Fitting a nanobody to the phosphocarrier protein HPr

The surface of HPr covered by this nanobody is mostly helical, with exposed aromatic and aliphatic side chains bordered by charged and polar ones. This HPr comes from an unclassified member of the Planctomycetota. All structures and outcomes here are computed, and none is measured.

Target sequence: MEAKAVVQSAQGLHVRPARIVWENARRFDAEIRIRKGHRDFDVKSIFDIMELDAAKGTELTVRARGADAKKAVNVLVGLIGTDLDAVP

Starting nanobody: EVQLVESGGGQVETGGSLRLSCQASGSPFARGNKAWFRQRPGKEREFVATIFYRNGKKTYGSSVKGRFTISRDNAKSTVYLQMNSLKPEDTAVYYCYAKRRHNDSWGQGTQVTVSS

Predicted structure:
């Protein structure tokens, strides 16, 4: 399962938006990865998601494999496409 | 297998300081990336700080940035969290965390209580 998302968080996927993405991702029974350019990141690794650090407007590919793959991609694409700095 | 043991918690007055330690032991992964999380009463665990093993890069949660400092002593396989200017809202159980390829490793936690 794979879909594209464009980062909408005003300051990019910095610490707070990255943490929110990570917290949601760890709830799914699936392997979840994000591709930025040629680099591939494990979304369930807090360390990978912090290194991702994608700026607003960056196109990311969310890919998941497993029982929850469709749900995981849908939720994460939605989070990436939301300005998470504007959400409490 | 990596084992994580936190220490250094306790009770301190508002404005005070504490230093937490996280000793990692076991497999070669003891030297990997480390993070601190905390769980405040009635809340979910929240991210506090990371330190990357290879380059020493540090990141902090917004509520602690400028007040907390993560550091390490690789020779002792120990990661520290220096907590300054403590506030009552910093009261929580603090956990050391490491992620292995397929498994998370959490410490048992150490209680920090900040009194008014």
């Amino acid at each position: 399962m794979e879909a594209k998302a464009v980062v909408q968080s005003a300051q990019g996927l910095h610490v707070r938006p990255a943490r929110i993405v990570w917290e949601n991702a760890r709830r799914f029974d699936a392997e979840i990865r994000i591709r930025k350019g040629h680099r591939d990141f494990d979304v369930k690794s807090i360390f990978d998601i912090m290194e991702l650090d994608a700026a607003k407007g960056t196109e990311l590919t969310v890919r998941a494999r497993g029982a929850d793959a469709k749900k995981a991609v849908n939720v994460l694409v939605g989070l990436i496409g939301t300005d998470l700095d504007a959400v409490p | 297998e990596v084992q994580l043991v936190e220490s250094g918690g306790g009770q301190v007055e508002t404005g005070g300081s504490l230093r937490l330690s996280c000793q990692a032991s076991g497999s070669p992964f003891a030297r990997g990336n480390k993070a601190w999380f905390r769980q405040r009463p009635g809340k979910e665990r929240e991210f506090v700080a990371t330190i990357f093993y290879r380059n020493g890069k540090k990141t902090y949660g917004s509520s602690v940035k400028g007040r907390f400092t993560i550091s390490r002593d690789n020779a002792k396989s120990t990661v520290y969290l220096q907590m300054n200017s403590l506030k009552p809202e910093d009261t929580a159980v603090y956990y050391c965390y490491a992620k292995r390829r397929h498994n998370d490793s959490w410490g048992q936690g150490t209680q920090v209580t900040v009194s008014s």

Numbering runs sequentially along each chain rather than by an antibody scheme. At the start, the binder's Asn33, Ala35, Thr50, Phe52, Tyr97 and Lys99 gather around the target's Phe47. The binder has a Phe47 of its own, which rests on the target's Val15, Arg19 and Met50. Each step changes the binder and is compared with the best design so far, which carries forward unless a variant replaces it.

Step 1. What does Asn33Ala/Phe52Tyr do to the starting design?

Prediction: It is expected to hurt. Asn33 in CDR1 and Phe52 in CDR2 both lie against the target's Phe47, and Phe52 also touches its Glu51. The variant has no reliable placement on HPr, so the effects of shortening one side chain and adding a hydroxyl to the other cannot be separated.

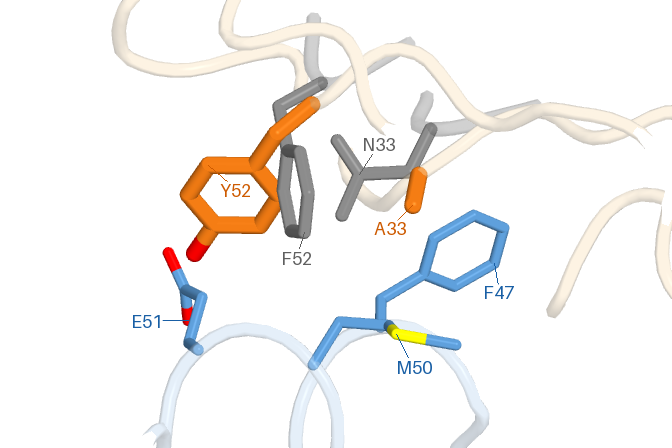
Phe52Tyr/Asn33Ala is overlaid on the earlier pose, with old side chains in gray, new ones in orange and the target's Phe47, Met50 and Glu51 in blue. Dashes in these pictures mark polar contacts in a single prediction; the text counts only contacts that most of the models share.

Step 2. How does Lys34Tyr/Tyr97Phe fare?

Prediction: The pair is expected to reduce affinity. Lys34 in CDR1 only grazes the target's Phe47, whereas Tyr97 in CDR3 sits against its Ile46 and Phe47. The variant's binding position is uncertain, and either the missing hydroxyl at 97 or the new ring at 34 could be responsible.

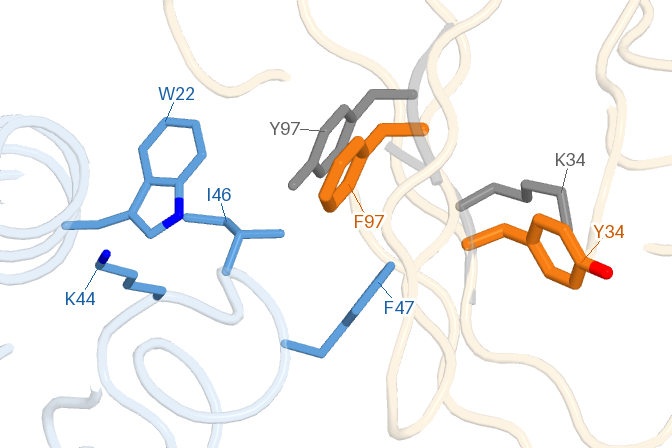
Tyr97Phe/Lys34Tyr is shown with the target's Trp22, Ile46 and Phe47.

Step 3. What follows from Asn33Asp/Phe52Arg?

Prediction: These changes are expected to enhance affinity, and both are kept. Asp33 touches the target's Phe47 as Asn33 did. Arg52 preserves the old ring's contact with that residue and adds salt bridges to the target's Asp48 and Glu51. Arginine plausibly suits this spot because its long stem can lie against a ring while its positive tip reaches nearby acids, though Asp33 may share the credit. The binder's Lys57 and Thr59 also come to rest on the target's Glu51 and Met50, respectively.

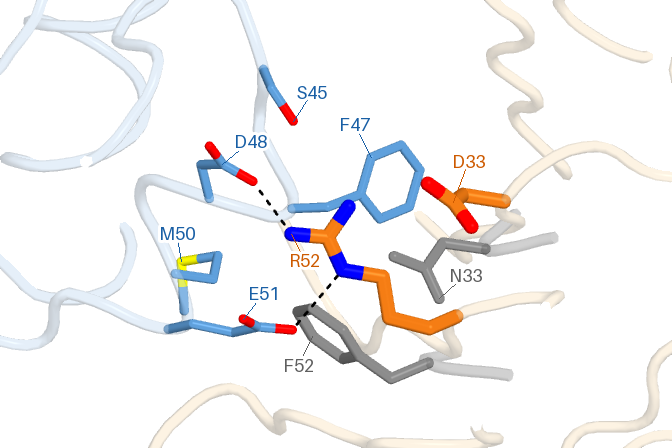
Phe52Arg/Asn33Asp appears beside the target's Phe47, Asp48 and Glu51.

Step 4. What is the effect of Thr50Asp/Tyr97Trp/Lys99Asn?

Prediction: The combination is expected to hurt badly. All three original residues contact the target's Phe47, with Tyr97 also reaching Trp22 and Ile46, and Lys99 reaching Ser45. No convincing complex emerges. A charge at 50 beside the hydrophobic ring, extra bulk at 97 and a shorter reach at 99 are all possible causes.

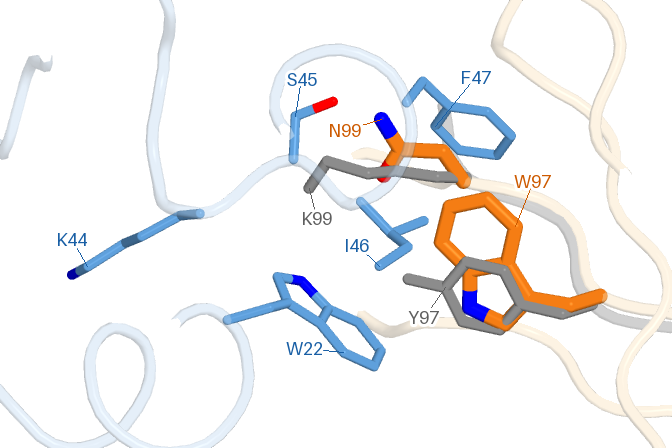
Tyr97Trp/Lys99Asn is overlaid on the earlier pose near the target's Trp22, Ser45, Ile46 and Phe47.

Step 5. How does the binder respond to Asp33Asn/Lys34Arg/Lys99Trp?

Prediction: The set is expected to reduce affinity sharply. Asp33 and, marginally, Lys34 touch the target's Phe47, while Lys99 meets Ser45 and Phe47. The variant cannot be placed with confidence. Tryptophan may be too large at 99, but the loss of charge at 33 and the arginine at 34 cloud that reading.

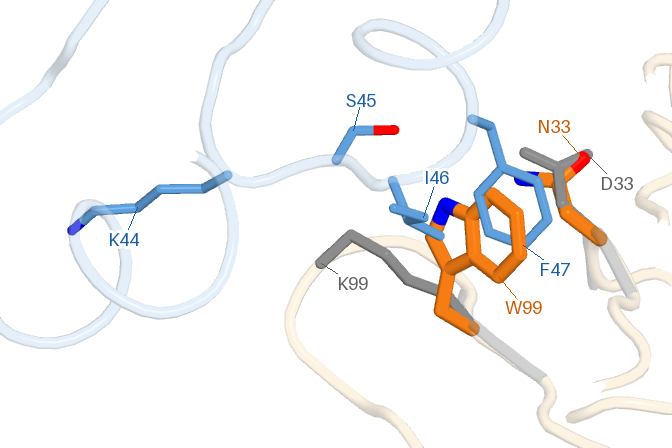
Lys99Trp/Asp33Asn is overlaid on the earlier pose by the target's Lys44, Ser45 and Phe47.

Step 6. Where does Lys57Arg/Arg100Val/Asp104Glu lead?

Prediction: It is expected to help, and all three changes carry forward. In CDR2, Arg57 touches the target's Glu51 as the lysine did, but also nears the positive Arg39. In CDR3, position 100 has no lasting contact before or after, and Glu104 retains the aspartate's salt bridge to the target's Arg26. Elsewhere, the binder's Phe37 gains contact with the target's Ile46, and its Glu44 approaches the target's like-charged Glu23. These mixed contacts do not clearly explain the gain.

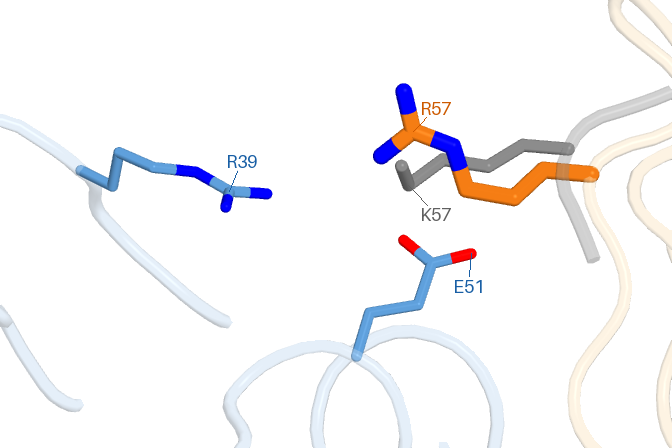
Lys57Arg is shown with the target's Arg39 and Glu51.

Step 7. What happens with Ala35Ser/Thr50Ile/Tyr97Met?

Prediction: This trio is expected to hurt considerably. Ala35, Thr50 and Tyr97 all press against the target's Phe47, and Tyr97 also meets Ile46. The variant lacks a dependable pose. Altering polarity and shape together may spoil the fit around the target's ring, although no single change can be blamed.

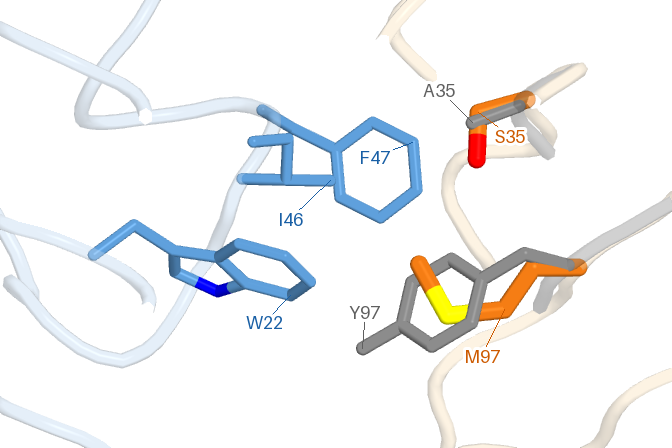
Tyr97Met/Ala35Ser is overlaid on the earlier pose beside the target's Trp22, Ile46 and Phe47.

Step 8. What does Lys99Tyr do?

Prediction: It is expected to enhance affinity, and it joins the best design so far. By this stage Lys99 rests only on the target's Ser45. Tyr99 spreads across Lys44, Ser45 and Phe47 and forms a hydrogen bond to Asp42. Because the change comes alone, the gain belongs to it, probably because the ring supplies a broad packing surface and the hydroxyl finds an acidic partner. The binder's Asn55 also gains a hydrogen bond to the target's Glu51, and its Glu44 no longer sits close to Glu23.

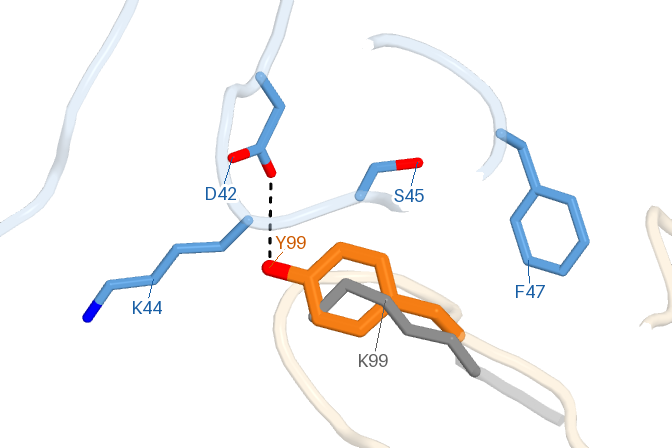
Lys99Tyr appears with the target's Asp42, Lys44, Ser45 and Phe47.

Step 9. What comes of Ala98Gly/Tyr99Ile?

Prediction: The pair is expected to reduce affinity greatly. Ile99 still touches the target's Phe47 but loses Lys44, Ser45 and the hydrogen bond to Asp42, and the binder's Asn55 loses its bond to Glu51. The shorter, branched side chain seems unable to span this patch. Position 98 has no persistent target contact either way, though glycine could loosen the loop.

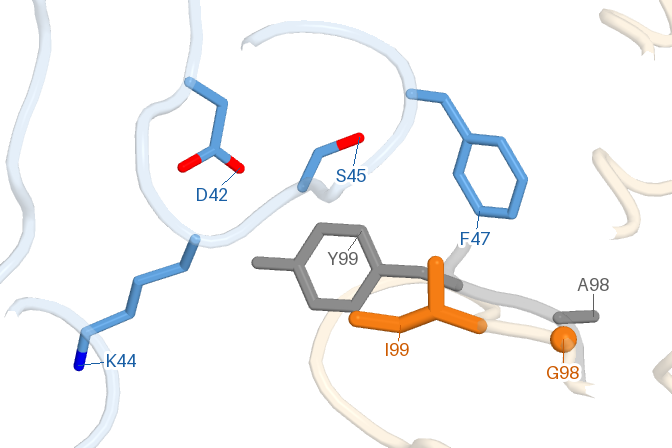
Tyr99Ile/Ala98Gly is shown by the target's Asp42, Lys44, Ser45 and Phe47.

Step 10. How does Ile51Leu/Tyr99Leu compare?

Prediction: It is expected to hurt a great deal. The binder's residue 51 merely brushes the target's Phe47 in both forms. Of the tyrosine's partners, Leu99 keeps only Ser45, and the bond from Asn55 to the target's Glu51 disappears. A new salt bridge from the binder's Glu44 to the target's Arg19 does not rescue the design. Hydrophobicity alone appears insufficient at 99.

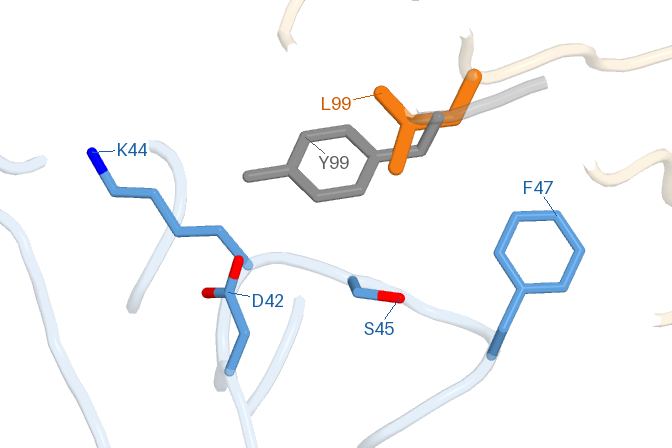
Tyr99Leu is drawn with the target's Asp42, Lys44, Ser45 and Phe47.

Step 11. What is the result of Asp33Tyr/Arg52Tyr?

Prediction: These changes are expected to reduce affinity steeply. Both original residues flank the target's Phe47, and Arg52 pairs with Asp48 and Glu51. No trustworthy pose is found. Tyrosine cannot form those salt bridges, and two added rings may crowd the site.

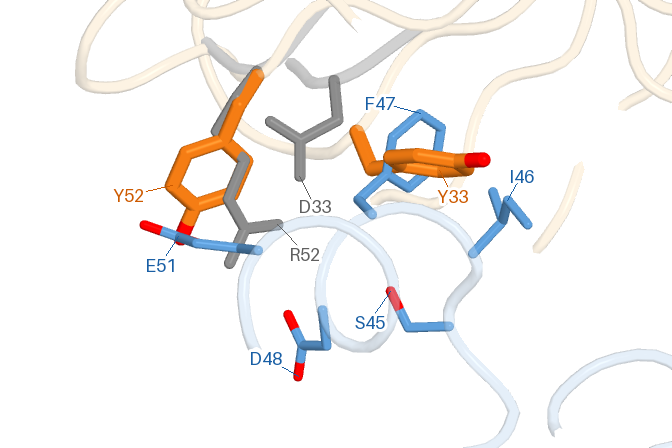
Arg52Tyr/Asp33Tyr is overlaid on the earlier pose near the target's Phe47, Asp48 and Glu51.

Step 12. What does Lys34Phe/Tyr97Val bring?

Prediction: It is expected to hurt severely. Lys34 has little contact to lose, but Tyr97 covers the target's Ile46 and Phe47, and valine offers much less surface. The variant's placement is unresolved. As in step 2, positions 34 and 97 change together, so either may be the cause.

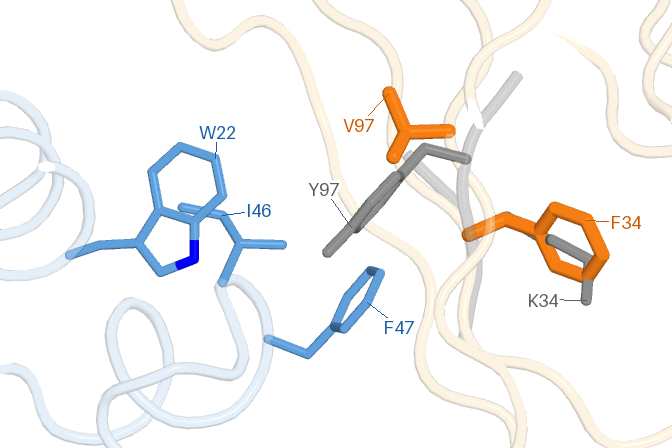
Tyr97Val/Lys34Phe appears beside the target's Trp22, Ile46 and Phe47.

Step 13. How does Lys34Tyr/Arg54Asn/Tyr99Glu turn out?

Prediction: The set is expected to reduce affinity by a wide margin. Tyr34 only skims the target's Phe47, like the lysine. In CDR2, Asn54 escapes the arginine's closeness to the target's Arg39 but gives up a salt bridge to Glu51. Glu99 touches Phe47 and hydrogen bonds to Ser45, yet loses Lys44 and Asp42. A negative side chain is probably a poor substitute for a hydroxyl near Asp42, and the lost salt bridge may add to the cost.

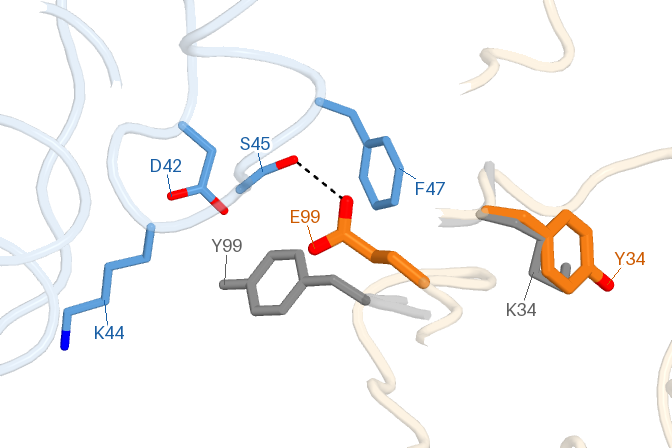
Tyr99Glu/Lys34Tyr is shown with the target's Asp42, Lys44, Ser45 and Phe47.

Step 14. What about Arg52Leu/Asn55Gly/Tyr99Phe?

Prediction: This combination is expected to hurt. Leu52 lies against the target's Phe47 and Glu51 without the salt bridges, and Gly55 drops the hydrogen bond to Glu51. Phe99 retains the packing on Lys44, Ser45 and Phe47 but cannot bond to Asp42. The penalty is smaller than in steps 9, 10 and 13, which suggests that the ring at 99 is useful even when polar contacts are lost.

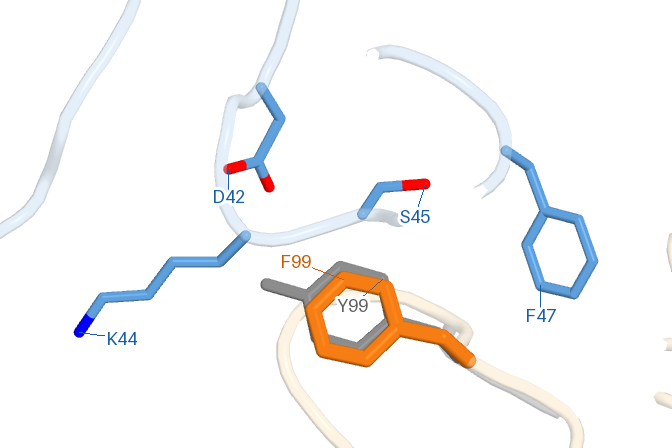
Tyr99Phe is drawn beside the target's Asp42, Lys44, Ser45 and Phe47.

Step 15. What effect does Asp33Leu/Arg54Lys have?

Prediction: It is expected to reduce affinity substantially. Asp33 contacts the target's Phe47, and Arg54 pairs with Glu51. The variant has no well-defined position on HPr. Lysine preserves the charge at 54, so the swap from acidic to hydrophobic at 33 is the more drastic chemistry, though it is not tested alone.

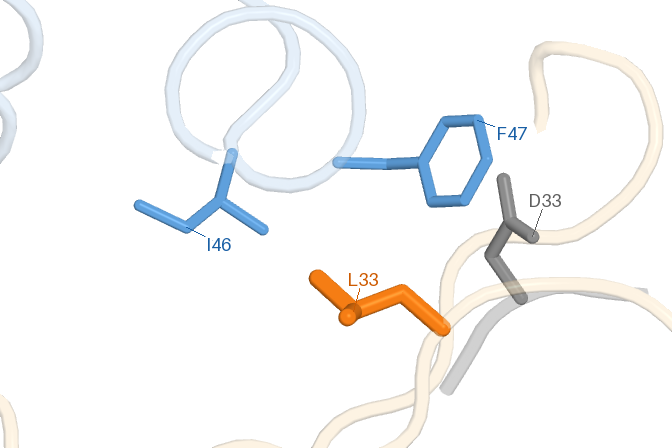
Asp33Leu appears with the target's Ile46 and Phe47.

Step 16. How does Ile51Val/Arg52Val/Arg54Lys perform?

Prediction: The changes are expected to hurt. The binder's residue 51 stays at the fringe of the target's Phe47. Val52 hardly reaches Phe47 or Glu51, and Lys54 holds no stable contact, so the salt bridges from both arginines vanish, a likely source of the loss. Lys54 occurs here with a milder penalty than in step 15, which casts more suspicion on Leu33 in that variant.

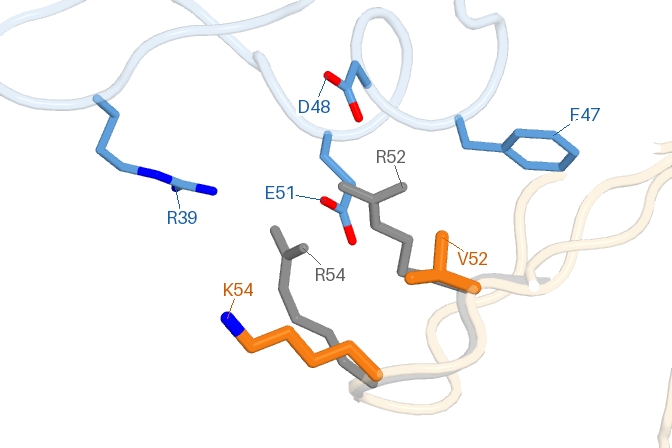
Arg52Val/Arg54Lys is shown with the target's Arg39, Phe47, Asp48 and Glu51.

Step 17. What follows from Asp33Phe/Arg57Thr?

Prediction: The pair is expected to reduce affinity strongly. Asp33 sits against the target's Phe47, while Arg57 now makes only glancing contact with Glu51. The variant yields no credible pose. Together with Tyr33 and Leu33, this suggests that position 33 tolerates bulky side chains poorly, although each came with another change.

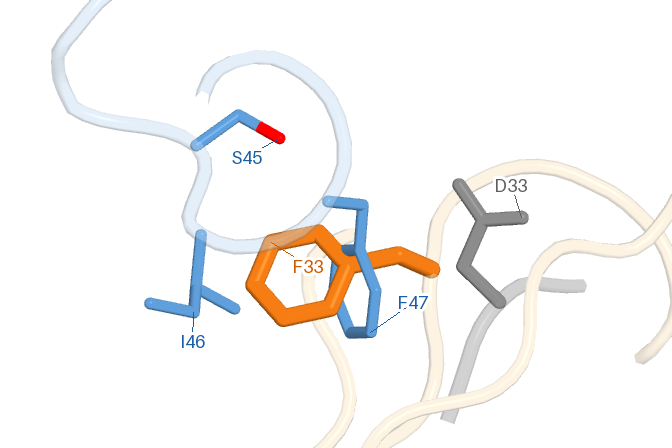
Asp33Phe is overlaid on the earlier pose near the target's Ser45, Ile46 and Phe47.

The best design overall is the one from step 8, carrying Asn33Asp/Phe52Arg/Lys57Arg/Lys99Tyr/Arg100Val/Asp104Glu. It is predicted to bind far better than the start, with moderate confidence in the modelled interface.

Final nanobody: EVQLVESGGGQVETGGSLRLSCQASGSPFARGDKAWFRQRPGKEREFVATIRYRNGRKTYGSSVKGRFTISRDNAKSTVYLQMNSLKPEDTAVYYCYAYVRHNESWGQGTQVTVSS

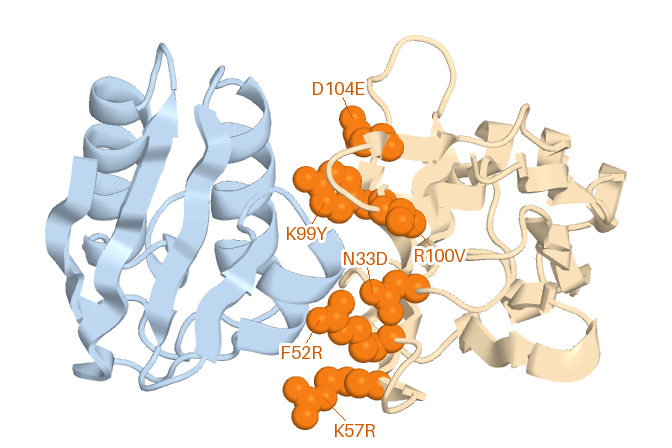
The whole final complex shows HPr in pale blue and the nanobody in pale orange, with side chains that differ from the start as orange spheres.

The predictions favor a binder that surrounds the target's Phe47, using compact Asp33, Ala35 and Thr50 alongside the longer Arg52, Tyr97 and Tyr99. The binder's framework residues Phe37 and Phe47 extend the hydrophobic contact to the target's Trp22, Ile46 and Met50. Around this core, the favored design matches the target's charges: Arg52 pairs with Asp48 and Glu51, Arg54 and Asn55 also engage Glu51, Tyr99 and His102 hydrogen bond to Asp42, and Glu104 pairs with Arg26.

The clearest predicted preference is for tyrosine at binder position 99, where it combines a packing ring with a hydrogen-bonding tip. The other preferences rest on grouped changes and are less certain. They favor keeping aspartate at 33, tyrosine at 97 and arginine at 52 and 54, and avoiding bulk at 33, aliphatic or acidic side chains at 99, and the loss of positive charge facing the target's Asp48 and Glu51.